Mutating a minibinder against a DUF3788 domain-containing protein

Target, from Tessaracoccus flavescens: MGVSDGAPHWQRSHLMNDIPALQNRDLPPTADLIEDALGDTCPIWERFLKALEDPDLRVTVSWRWYVDGGWLGKVMRGTRNFAWLSLWVGVGRVTVYFPEAHRALLVDLDLSETLRARTLHQPPVGTSVPVSIDLRTDADLDDALTVLRQKLTLC

Starting binder, 69 residues: QLTDEEIEEFARGMPNSPFSGFFRRELARRQAGEDEDGDEELVQFLRELFGDDFDEVLEAIRERLRRQQ

Folding the sequences together gives this model.
């Protein structure tokens, strides 16, 4: 008898084969191309981008082509990057890196239970903890904004 | 210049990220016998990714690998 995949539901969703979108240097991420890639989740993505227009956040989004990563976005204040934006077939993803010393602060935030559990157990890269949110639902949007606001506050 | 073990540690910490292909391609290049000098783009990317934290992140990985000896 083989070992069954006993992963929790949230891990199984994360284990789906994610297909990167916007992988052509000559086709930068226009609104139409993003909508084509994201499909039904595009409204959540657009609400995230709209929330970034809040003048109190003082951020802008800058897209850049990377040879092995495709078109990636950066949420910037001046030259400082606070979050990474990536596009996948069917979903937009927000990734924020925190020092591991801040993990306790992160798990105390008003996060969904799924994201809190993921953040608590997230292996660091060196001394950095990645926090990734796929923007599929209103709850995912709330999580992403809570995490981003925390990153902006700590800096 | 990163060692194979250091590249593997970055890859292990970033499964299912948009960056994972970057690490796998470099490791595959090296297994095929290609020159390690070609990792300058990977290092530049990691500096963009981690920003001011990159040297500390890399040193933490190097220290972890030294403890495994």
């Amino acid at each position: 008898m083989g070992v069954s995949d006993g992963a929790p539901h949230w891990q199984r969703s994360h284990l789906m084969n994610d297909i990167p979108a916007l992988q052509n240097r000559d086709l930068p991420p226009t609104a139409d191309l993003i909508e084509d890639a994201l499909g039904d989740t595009c409204p959540i993505w657009e609400r995230f981008l709209k929330a970034l227009e809040d003048p109190d956040l003082r951020v802008t989004v800058s897209w850049r082509w990377y040879v092995d990563g495709g078109w990636l976005g950066k949420v910037m204040r001046g030259t400082r990057n606070f979050a990474w934006l990536s596009l996948w077939v069917g979903v937009g993803r927000v990734t924020v890196y925190f020092p591991e010393a801040h993990r306790a602060l992160l798990v105390d935030l008003d996060l969904s239970e799924t994201l809190r559990a993921r953040t608590l157990h997230q292996p660091p890269v060196g001394t950095s903890v990645p926090v990734s949110i796929d923007l599929r639902t209103d709850a995912d949007l709330d999580d992403a904004l809570t995490v981003l606001r925390q990153k902006l506050t700590l800096c | 210049q990163l060692t194979d073990e250091e590249i593997e540690e970055f890859a292990r910490g970033m499964p299912n990220s948009p960056f994972s292909g970057f690490f796998r391609r470099e490791l595959a290049r090296r297994q095929a016998g290609e020159d390690e000098d070609g990792d300058e783009e990977l290092v530049q990317f990691l500096r963009e990714l981690f920003g001011d934290d990159f040297d500390e992140v890399l040193e933490a990985i190097r220290e972890r690998l030294r403890r495994q000896q």

The site lay across target strands bearing R64, Y66, L72, K74, W84, S86, W88, R93, Y97 and S128, flanked by loops at V67 to D68 and P124 to T127. The binder met it with four helices and the loop after helix 1. All structures and outcomes here are predictions from a model, and none has been checked by experiment. Each candidate was made from the running best, initially the starting binder, and compared with it.

The first candidate, M14I+N16Q+F22L, scored below the starting binder. Binder M14 had rested against target Y97 and V125, N16 had made a backbone hydrogen bond to target R93, and F22 had touched target D68. The model could not place the mutant reliably, and the loss could not be assigned to any one mutation.

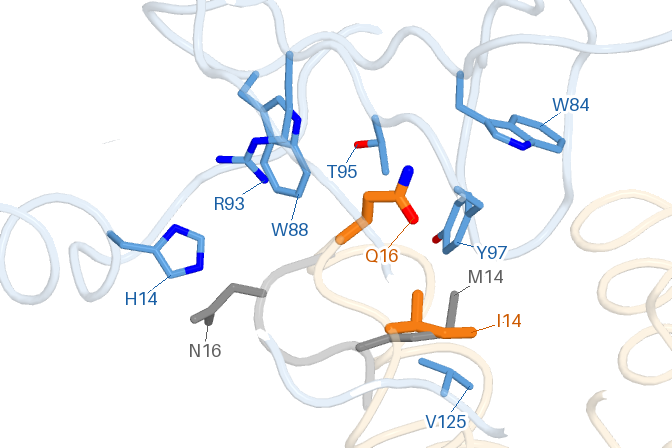
N16Q and M14I overlaid on the earlier design's pose near target R93, Y97 and V125, with old side chains gray, new ones orange and target residues blue. Each close-up shows one of several predicted models, with close polar atoms joined by dashes; the text follows the consensus of the predictions, so the two can differ.

E48W scored far below the running best. In binder helix 3, the glutamate had formed a salt bridge with target R64 and had hydrogen-bonded to Y66 while lying against it. Tryptophan is bulky and uncharged, so it probably forfeited that polar pairing, although no dependable pose emerged to show this.

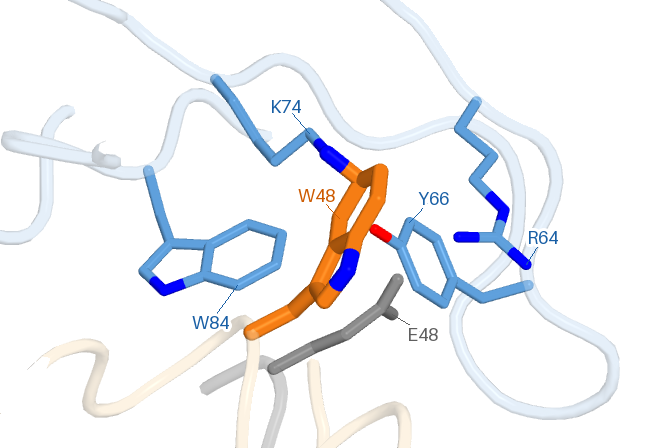
E48W with target R64, Y66, K74 and W84.

F50Y was predicted to be harmful. The phenylalanine, also in helix 3, had nestled against target Y97, V125 and S128. Tyrosine adds only a hydroxyl, which may have lacked room or a hydrogen-bonding partner there. The mutant's placement was too uncertain to tell.

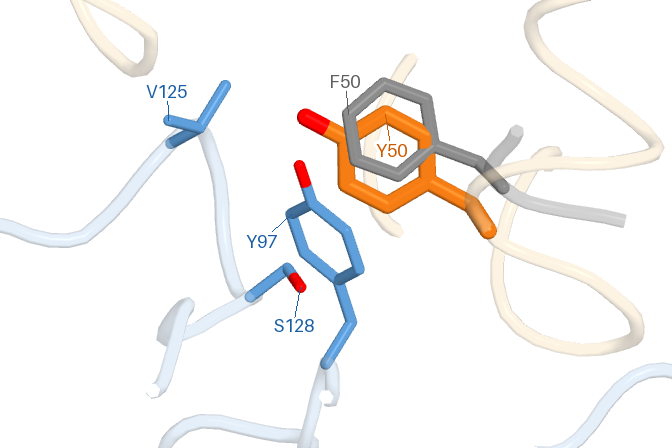
F50Y with target Y97, V125 and S128.

E48M also scored below the running best, and its position on the target was unresolved. Methionine is flexible and much slimmer than tryptophan, but it cannot replace a carboxylate beside target R64 and Y66. Taken together, the two substitutions suggested that charge and hydrogen bonding mattered at binder position 48.

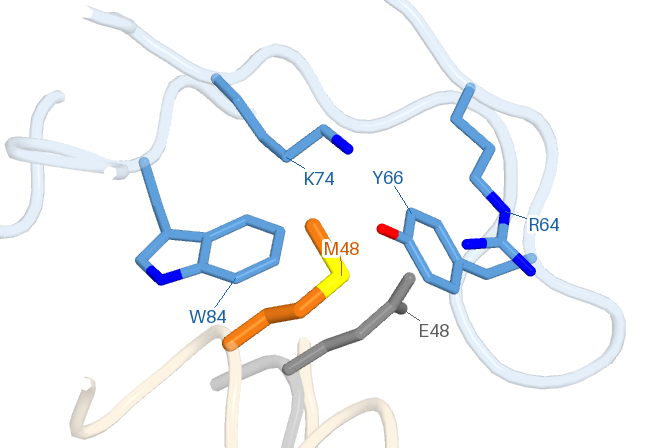
E48M with target R64, Y66, K74 and W84.

The prediction for F50A was harmful, again without a trustworthy pose. Alanine removed the ring that had reached target Y97, V125 and S128, and presumably left a gap. Binder position 50 had now tolerated neither a slightly larger, more polar side chain nor a much smaller one.

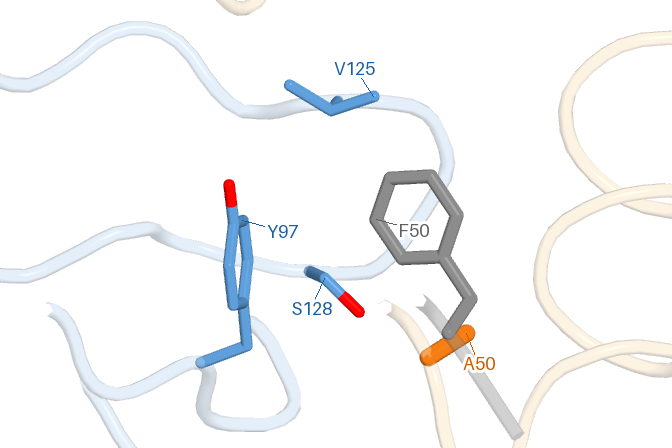
F50A with target Y97, V125 and S128.

N16I scored level with the running best and was not kept. The backbone hydrogen bond from this binder loop residue to target R93 gave way to a glancing contact, and binder M14 lost touch with target Y97. Neither interaction seemed essential in this setting.

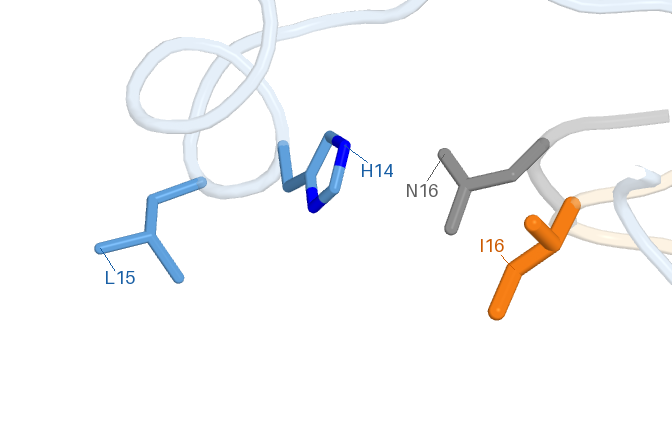
N16I with target H14 and L15.

L49K was predicted to be harmful. The leucine in binder helix 3 had lain against the rings of target W84 and Y97. Burying a charged amine against such a surface is usually costly, which was a plausible explanation, though the model gave no reliable arrangement for the lysine.

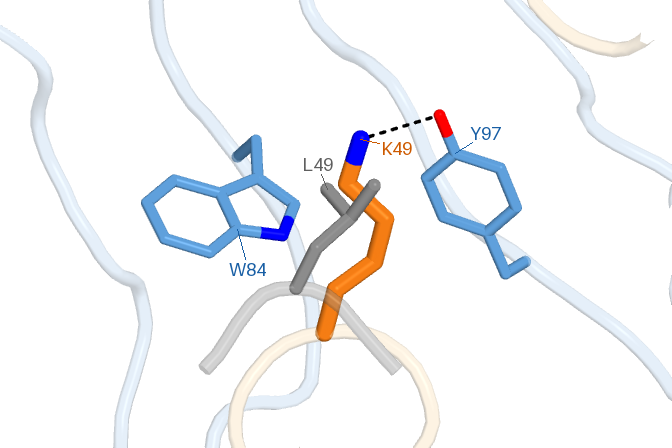
L49K with target W84 and Y97.

P18W+F22N+E56Q scored below the running best. Binder P18 had fitted against target L72, S86 and W88, F22 had contacted D68, and E56 in helix 4 had only grazed T127. Exchanging a compact, rigid proline for tryptophan could have disturbed the loop, but with three mutations and an uncertain pose the cause stayed open.

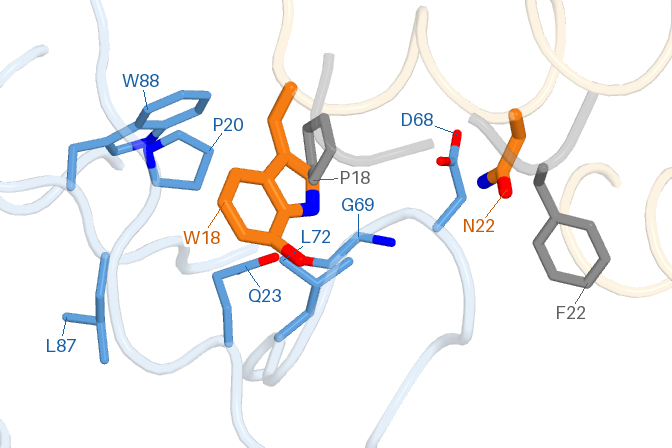
P18W and F22N with target D68, G69, L72 and W88.

L49I scored far above the starting binder and became the running best. Isoleucine touched target W84 and Y97, just as leucine had, so its partners did not explain the size of the gain. Both side chains are hydrophobic and equal in size, and branching closer to the backbone may simply have suited the rings better. In this design, binder E48 paired with target K74 and lay against W84, while binder F19 reached Y97.

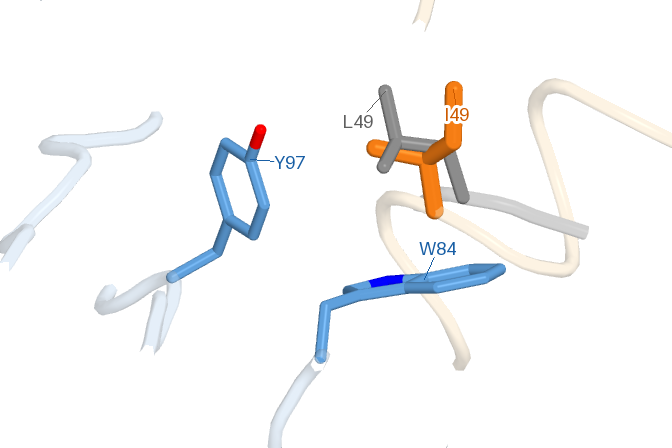
L49I with target W84 and Y97.

P18D+F19M+E48I was predicted to be very harmful, and the complex could not be modelled with confidence. It put a charge where binder P18 had met target L72, S86 and W88, and removed the F19 ring from L72, W84 and Y97. It also took away the E48 carboxylate that had engaged target Y66 and K74. Any or all of these could have contributed.

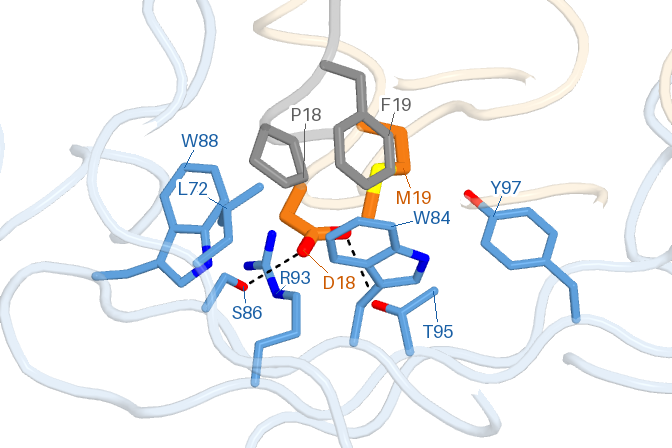
P18D and F19M with target L72, W84, S86, W88 and Y97.

F10R fell far below the running best. The phenylalanine in binder helix 1 had covered target V125, a nonpolar loop residue with nothing to offer a positive charge. Arginine may have spoiled that contact or the packing of the binder's own helices. No reliable pose was available to distinguish the two.

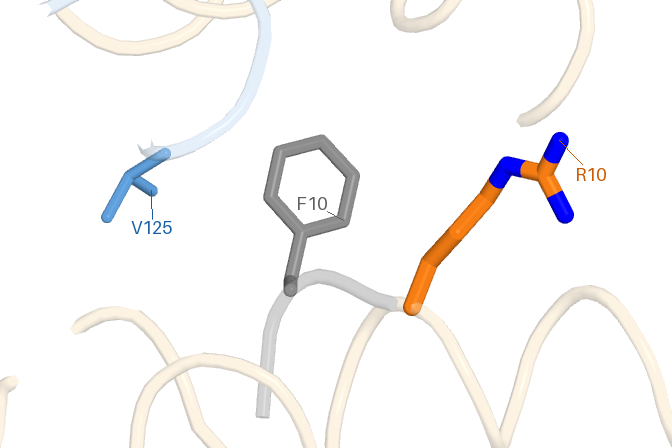
F10R with target V125.

G13Q was predicted to be helpful and joined L49I in the running best. Glycine, at the end of binder helix 1, had scarcely reached target V125. Glutamine lay against that valine and hydrogen-bonded to the backbone of target G126, although binder M14 lost its contact with Y97. The gain probably came from a side chain able to engage both the nonpolar and the polar parts of this loop.

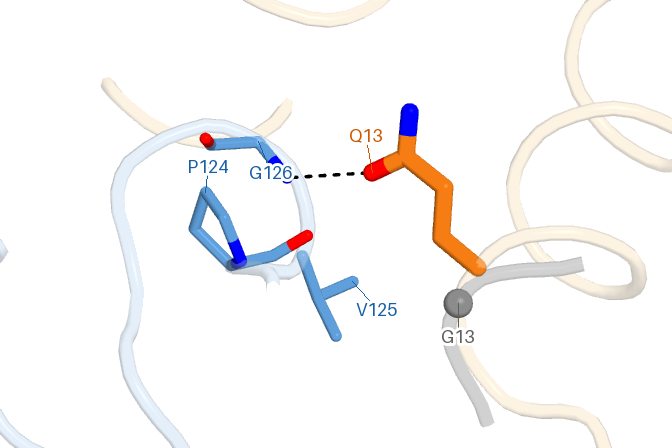
G13Q with target P124, V125 and G126.

F22I was predicted to be harmless but no improvement, so the running best stood. The phenylalanine in binder helix 2 had by now been touching target Y66 and D68. Isoleucine met G69 instead, and binder M14 regained target Y97. The exchange appeared to be an even one, suggesting that an aromatic ring was not required here.

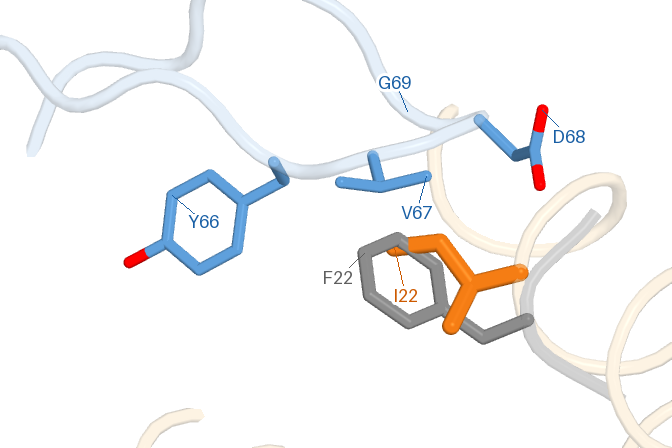
F22I with target Y66, V67, D68 and G69.

F50V scored far below the running best. Valine only brushed target Y97 and S128 and no longer reached V125. Binder E56 also lost the contact it had acquired with target T127, while M14 recovered Y97. Hydrophobicity alone was evidently not enough. With tyrosine and alanine also unfavorable, position 50 appeared to need both the reach and the nonpolar tip of phenylalanine.

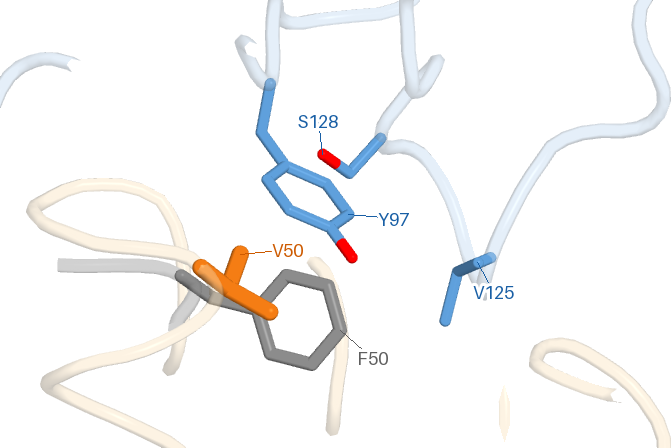
F50V with target Y97, V125 and S128.

G21N made no clear difference to the score and was set aside. Glycine in binder helix 2 had made only marginal contact with target D68, whereas asparagine leaned on that residue and hydrogen-bonded to its backbone. At a probably exposed edge, the new bond may only have repaid the cost of displacing water.

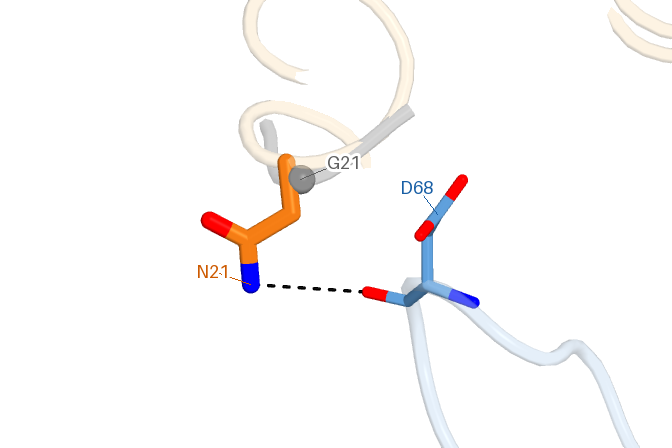
G21N with target D68.

F22I+F45L+E56A scored above the running best and replaced it. Binder I22 touched target Y66 and G69, and its backbone hydrogen-bonded to that of D68. L45 in helix 3 kept the phenylalanine's contact with target Y66 and added W84, while A56 largely withdrew from T127. Elsewhere, binder M14 regained target Y97 and F19 lost it. Since F22I alone had been neutral, the gain presumably needed F45L, E56A or some combination of the mutations, but their shares could not be separated.

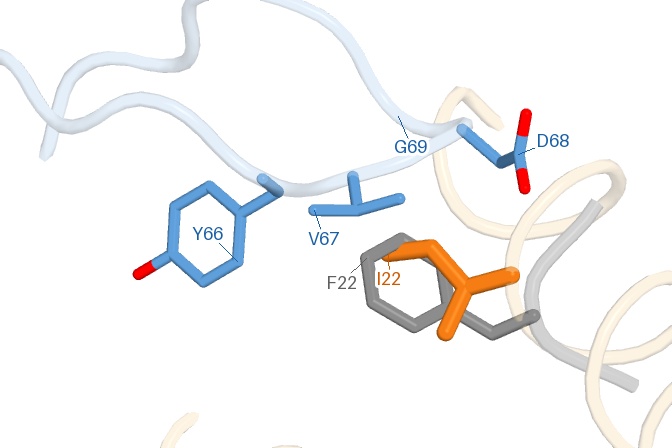
F22I with target Y66, V67, D68 and G69.

G21R scored about even with the running best and was not carried forward. Arginine reached target P20 and D68, hydrogen-bonding to Q23 and to the D68 backbone. Binder I22 gained target D68 but lost Y66, and binder R25 lost target V67. Those losses may have offset the additions. As with asparagine, extra contacts from position 21 brought no predicted benefit.

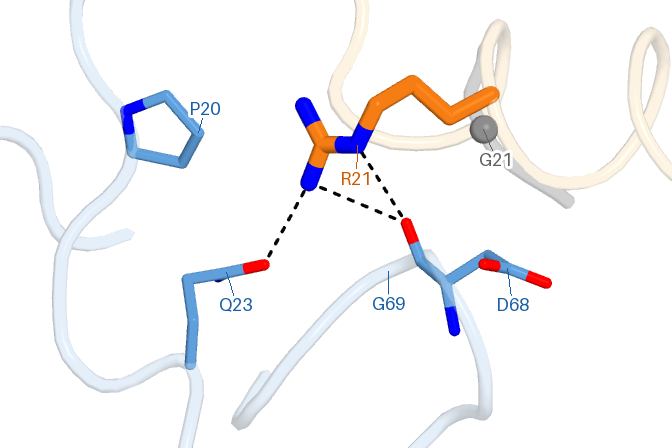
G21R with target P20, Q23, D68 and G69.

F19M was predicted to be harmful and was dropped. Methionine, in binder helix 2, kept the phenylalanine's contacts with target L72 and W84 and added Y66, but neighboring binder P18 lost target S86. A rigid, flat ring may have filled this patch and supported the adjacent loop better than a flexible chain could.

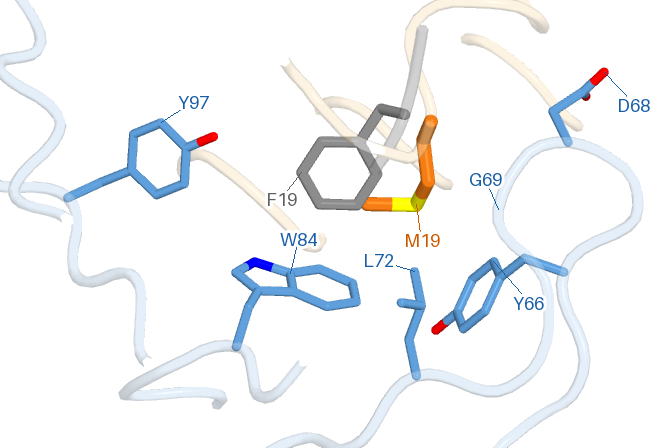
F19M with target Y66, L72, W84 and Y97.

The best design overall carried G13Q+F22I+F45L+L49I+E56A. It scored far above the starting binder, and its interface was predicted with confidence.

Final binder: QLTDEEIEEFARQMPNSPFSGIFRRELARRQAGEDEDGDEELVQLLREIFGDDFDAVLEAIRERLRRQQ

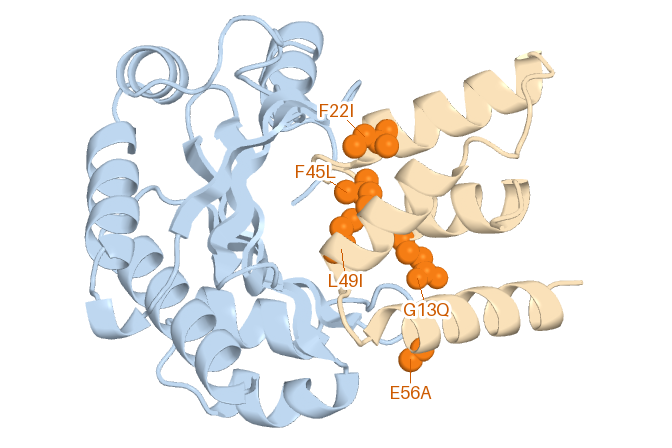
The final complex, with the target pale blue, the binder pale orange and side chains that differ from the start shown as orange spheres.

The predictions favored a binder that covered the target's W84, Y97 and L72 with closely fitted nonpolar side chains. That meant isoleucine at binder position 49, phenylalanine at 19, and phenylalanine at 50 spanning target Y97, V125 and S128. Binder P18 against target L72, S86 and W88, M14 against Y97 and V125, and L45 against Y66 and W84 completed this surface, though none was tested alone.

Along the target's V125 and G126 loop, the model favored phenylalanine at binder position 10 and glutamine at 13, which supplied a hydrogen bond to the target backbone, with A60 and I61 resting against G126. Near target R64, K74 and Y66 it favored glutamate at binder position 48. Binder R25 paired with target D68 but was never varied, while positions 16, 21 and 22 tolerated their single substitutions without gain.

The predictions argued against positive charge at binder positions 10 and 49, a hydrophobic replacement for E48, a smaller or more polar residue at 50, and methionine at 19. They favored a close fit over the target's aromatic residues and V125 more than added contacts around D68.